Client: How does a binder grip a site where oily side chains lie among charged ones and exposed strand backbone? It has to cover the oily parts without burying polar groups unpaired. My target is a bacterial ABM domain-containing protein, and my binder is a nanobody.

Target sequence: MPISRRTAIGFLSAMPLAGAHASPATTTTTTTTTTMEKPRMYGLIGKMRAQPGQRDALIAILLDGTAGMPGCLAYVIAKDAQDADAIWITETWTDQASHKASLSLPSVQAAIAKGRPLIAGFGERFETEPVGGHGLLKK

Starting nanobody: EVQLVESGGGLVQTGGSLRLSCTASGSILSSDFVGWYRQVPGTQYELVAGIIWDEILIYEDSVKGRFTISRDNAKNTLYLQMNSLKPEDTGMYYCAGGNEIKEPDSWGQGTQVTVSS

In silico complex, binder last:
């Protein structure tokens, strides 16, 4: 059984400069580390603002265009509690490549085209690494 | 000091092509939104094309399929490739960026595009 190991060898290692020929007995101890491949989930949390009075219309467009995206584990659109024009979008993906591919889906492109006139601006955007949660990866 | 400098405008015949460039001297092209706007004298600015979060491309309906926005981060430059130009595309084209689509924080001085019939 391969054993996954985290190597925490830091950037603080002092390295001899290239071009110095040392006669050290450079005993290279090869540690065989077998890492279990585990897909890293990819998360995004972002804020955008609708044009005044258009938040519900923008939400409807976004909900319609984001159904059934391959590799999407969660896509949650929420109203900001304080700013009547703002929404938050929280996304969880099996990997970053699936998120990138979603931007080319016809349904997503249609939502972008319909939604763009209703968007006023943007706020915070965060990339995250989701590690689990209720409603995700449930069996 | 942040400056946005457009270039590549000119006179072209209907059906022709132009490539606009916008070079920045700061980080404005790293804003949440960057884009190209145009104005015919006596009208409001209209968004032509934009990039949201360096990722999501948006286009005004009348240019979709003819214009392509792109970005070269190494050169700090935003591009607009304009193909199949029509007289209706005539106007002053501006590069701009910020957090607001309607009122971007910074604007270039513009480059004239004139499409003759």

Consultant: All structures and binding effects here come from computation, and none is a laboratory measurement. Numbering runs sequentially along each chain, without an antibody scheme.

The target's strand residue F122 is surrounded by the binder's D32 and F33 from CDR1, I52 and W53 from CDR2, and I101 from CDR3. CDR2 also reaches the target's helical L103, I112 and R116. The binder's E55, D61 and E100 form salt bridges with the target's R125, R116 and R49, respectively. Each design is compared with the parent, meaning the best one so far.

Client: What does L29S+D32P do in CDR1?

Consultant: It ranks about level with the parent, which stays. Neither leucine nor serine at 29 makes steady target contact, and proline at 32 rests against the target's F122 as aspartate does. This suggests that the acid at 32 is dispensable, although the substitutions could offset each other.

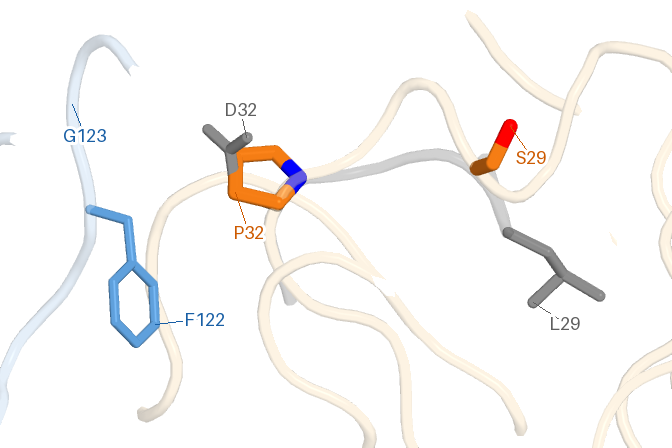
L29S+D32P near the target's F122 and G123, with old side chains in gray, new ones in orange and target residues in blue. Here and below, any dashes link polar atoms that lie close in one sampled model; the discussion ignores those that don't recur across predictions.

Client: And I52F+W53E in CDR2?

Consultant: The modelled interface deteriorates sharply, and no reliable binding arrangement emerges. In the parent, I52 touches the target's F122, while W53 spreads across M48, F122 and R125. Glutamate would put a charge where a broad ring covers largely nonpolar surface, and phenylalanine might crowd position 52. Either could be responsible.

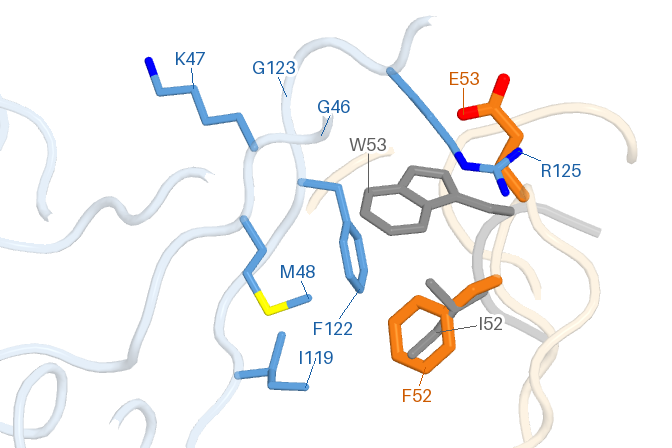
I52F+W53E laid onto the parent's pose, with target residues including M48, F122 and R125.

Client: What about E55Y, in the same loop?

Consultant: That design ranks lower. The binder's E55 lies against the target's L103 and pairs with R125. Tyrosine keeps the L103 contact and adds the target's H99, while the binder's W53 picks up G46, but the salt bridge is gone. The extra packing apparently fails to repay the lost charge pairing.

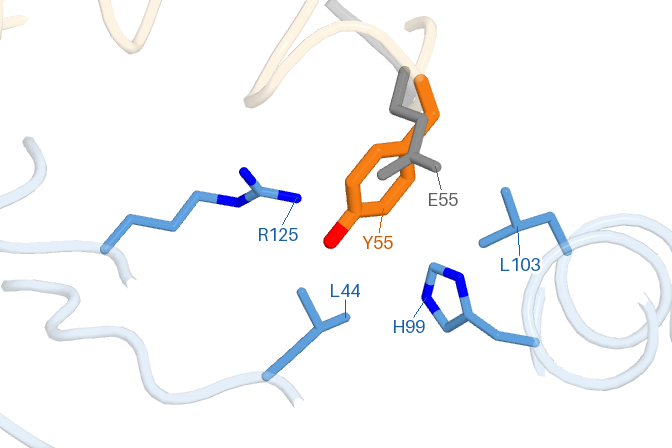
E55Y with the target's L44, H99, L103 and R125.

Client: How does N99M fare in CDR3?

Consultant: It is computed to be unfavorable. The binder's N99 forms a backbone-to-backbone hydrogen bond with the target's F122, and methionine retains it, so the contacts don't explain the decline. Asparagine may help shape the loop, but that is conjecture.

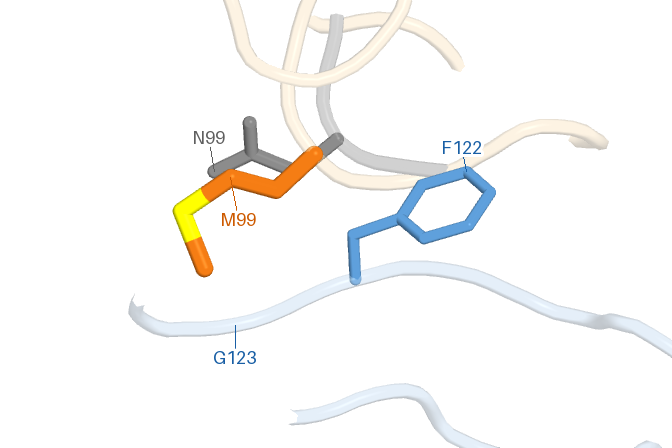
N99M beside the target's F122 and G123.

Client: What happens with I56F in CDR2?

Consultant: It ranks far lower. Both isoleucine and phenylalanine pack against the target's helical L103 and I112. With the partners unchanged, the cause is uncertain. A rigid, flat ring may fit those helices less well than a compact, branched side chain.

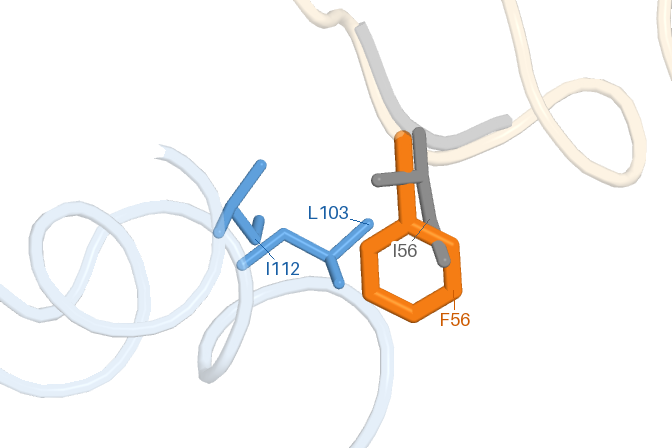
I56F with the target's L103 and I112.

Client: And Y59N, further along CDR2?

Consultant: The modelled interface deteriorates. Position 59 keeps its backbone hydrogen bond to the target's R116, but the binder shifts on the target. Tyrosine may therefore support the nanobody's own local structure, influencing how it sits without gripping the target with its ring.

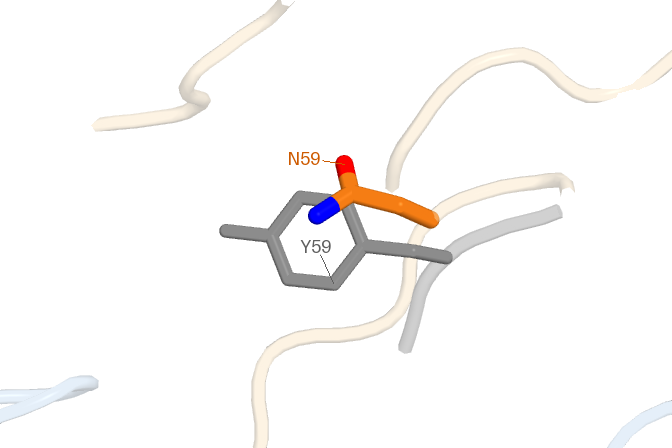
Y59N, with no target residue near enough to be drawn.

Client: What does N99L+I101K do to CDR3?

Consultant: The pair is computed to be strongly unfavorable, and the binder's placement becomes uncertain. The parent's N99 bonds to the backbone of the target's F122. Its I101 bonds to the backbone of A120 and nestles against I119, A120 and F122. Lysine would bring a charge into that nonpolar patch, but this design cannot separate its effect from leucine's.

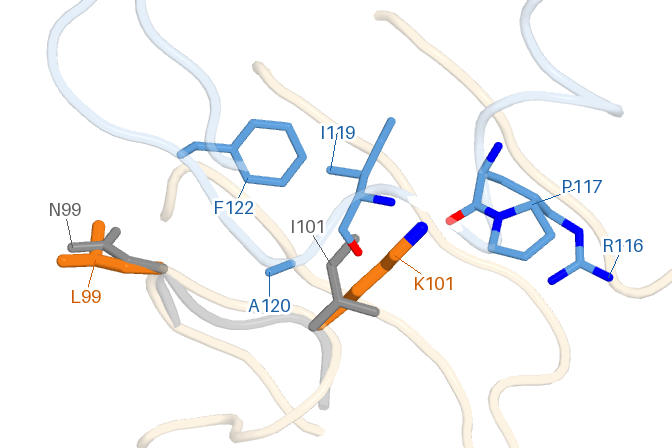
N99L+I101K overlaid on the parent's pose, near the target's I119, A120 and F122.

Client: How about N99D+E100L?

Consultant: That also ranks far below the parent, with no dependable model of the complex. Leucine cannot reproduce the salt bridge from the binder's E100 to the target's R49, and aspartate puts a charge beside the backbone pairing at 99. Both are plausible costs, and I cannot apportion them.

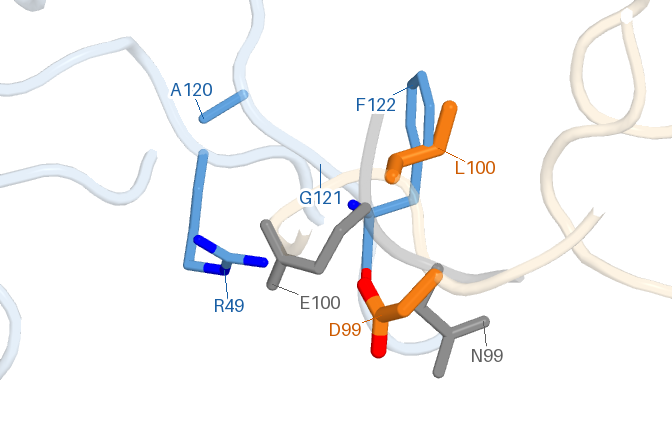
N99D+E100L placed on the parent's pose, with the target's R49, A120, G121 and F122.

Client: What comes of W53F+I101F, which puts phenylalanine in both CDR2 and CDR3?

Consultant: The modelled interface deteriorates severely, leaving no trustworthy placement. Both original residues touch the target's F122. Phenylalanine offers less surface than W53 for spanning M48 and R125, yet is bulkier than I101 beside I119 and A120. Staying hydrophobic is evidently insufficient, though either substitution might account for the result.

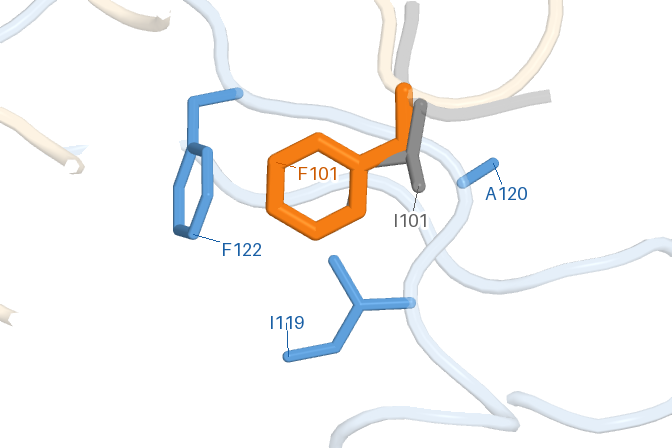
The I101F substitution with the target's I119, A120 and F122.

Client: And I101K on its own?

Consultant: It ranks far lower, again without a credible arrangement. Lysine here is thus enough to disrupt the predicted complex without any change at 99. It probably fits poorly where isoleucine covers the target's I119, A120 and F122, and the target's nearby R49 offers a like charge.

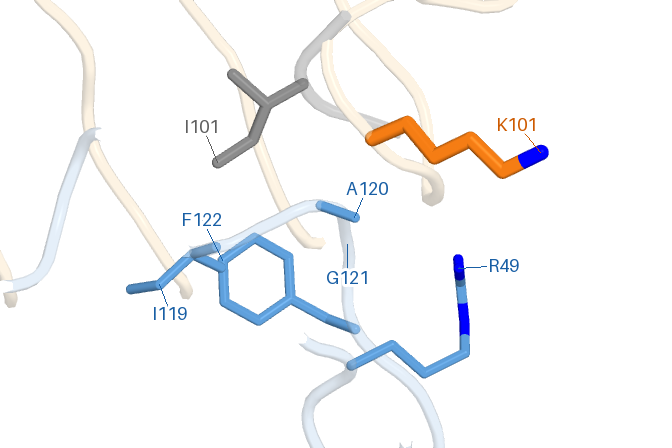
I101K superimposed on the parent's pose, among the target's R49, I119, A120, G121 and F122.

Client: What about N99D+I101S?

Consultant: It is computed to be highly unfavorable, and the binder finds no well-defined position. Serine is small and polar, so it would leave much of the target patch under I101 uncovered. Aspartate at 99 may contribute too. Every design replacing I101 fares badly, consistent with a need for a medium-sized, branched, nonpolar side chain.

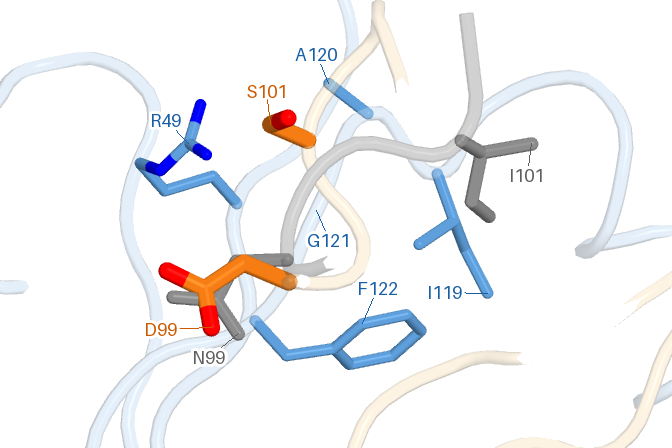
N99D+I101S mapped onto the parent's pose, with target residues including I119, A120 and F122.

Client: How does D32N+I52V, across CDR1 and CDR2, compare?

Consultant: The modelled interface improves, and this design becomes the parent. Where D32 only packs against the target's F122, N32 packs against F122 and G123 and hydrogen bonds to their backbone. The smaller V52 still touches F122, and the binder's W53 gains a hydrogen bond to the G123 backbone. Some contacts lapse: the binder's I56 leaves I112, Y59 loses its bond to R116, and I101 stops packing on A120.

Asparagine can donate hydrogen bonds that charged aspartate cannot, and valine may allow a closer approach. The new strand contacts seem to outweigh the losses, but neither substitution can take the credit alone.

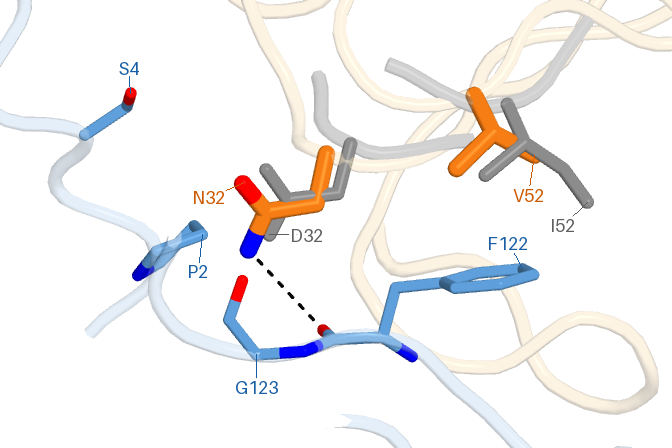
D32N+I52V with the target's P2, S4, F122 and G123.

Client: On that parent, what does D54E+K102T do?

Consultant: The ranking is essentially unchanged, so neither substitution is carried forward. Position 54 in CDR2 has no lasting target contact with either acid. In CDR3, K102 only grazes the target's Q51 and A120, whereas threonine hydrogen bonds to Q51. Such a bond at the rim may gain little because water is an equally good partner.

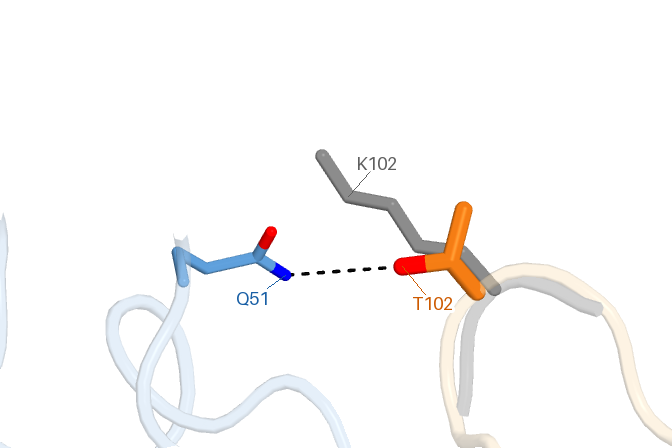
The K102T substitution beside the target's Q51.

Client: And N99L+D105Y in CDR3?

Consultant: This design ranks much lower. Leucine keeps the backbone bond to the target's F122, and neither residue at 105 touches the target consistently, so the contacts offer no explanation. Together with N99M, it suggests that the side chain at 99 matters to the loop, though D105Y could share the blame.

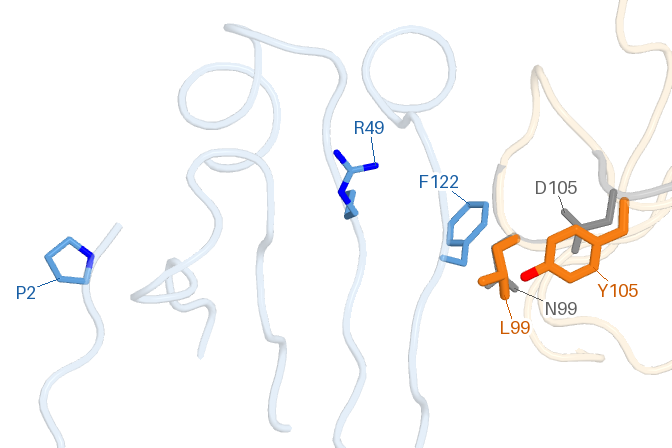
N99L+D105Y with the target's P2, R49 and F122.

Client: What does F33L do in CDR1?

Consultant: It is computed to be favorable and becomes the parent. The binder's F33 packs against the target's F122, while leucine only brushes it. Less contact does not itself explain the gain. Removing the ring may ease crowding among the binder residues around F122.

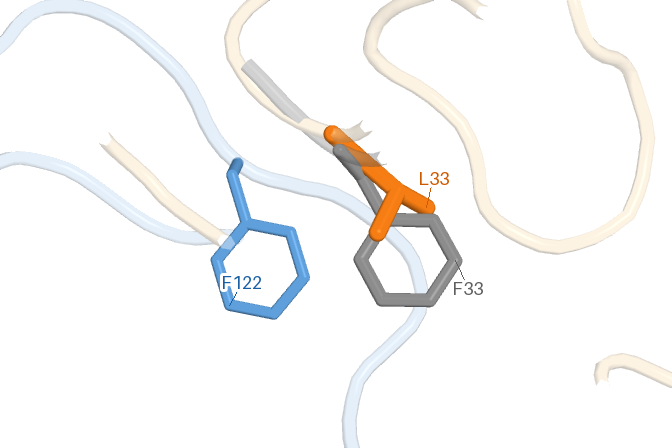
F33L beside the target's F122.

Client: Which design is best overall?

Consultant: The one carrying D32N+I52V+F33L. It ranks far higher than the start, and its interface is predicted with confidence.

Final nanobody: EVQLVESGGGLVQTGGSLRLSCTASGSILSSNLVGWYRQVPGTQYELVAGIVWDEILIYEDSVKGRFTISRDNAKNTLYLQMNSLKPEDTGMYYCAGGNEIKEPDSWGQGTQVTVSS

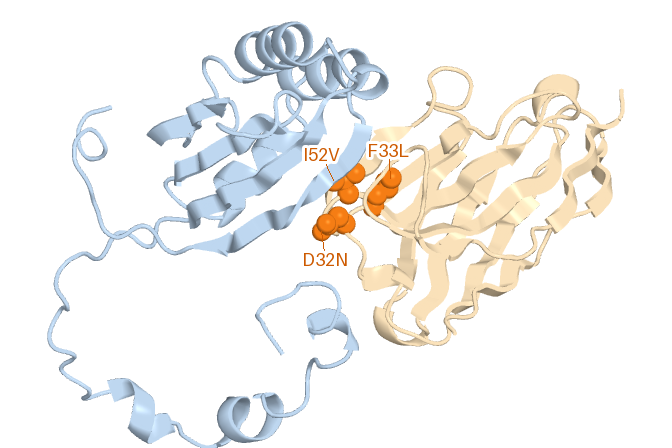
The whole final complex, with the target in pale blue, the binder in pale orange and side chains that differ from the start as orange spheres.

Client: So what does this target want from a binder?

Consultant: The predictions favor a close fit along the target's strand around F122, with its backbone supplied with hydrogen-bond partners. On the binder, that means a neutral amide at 32 together with a small, branched residue at 52, and leucine in preference to phenylalanine at 33. They favor tryptophan at 53 to span the target's M48, F122 and R125 and bond to G123. In CDR3, they favor asparagine at 99 and isoleucine at 101, whose backbones pair with the target's F122 and A120.

Around that core, the best model has the binder's I56 and I58 against the target's L103 and R116, and keeps tyrosine at 59. Glutamates at 55 and 100 answer the target's R125 and R49, with the clearer evidence for 55.

The predictions argue against aromatic rings at binder positions 55 and 56, lysine at 101, and long nonpolar side chains at 99. Added bulk or extra contacts should not be assumed to help, since the preferred design has smaller side chains at both 33 and 52.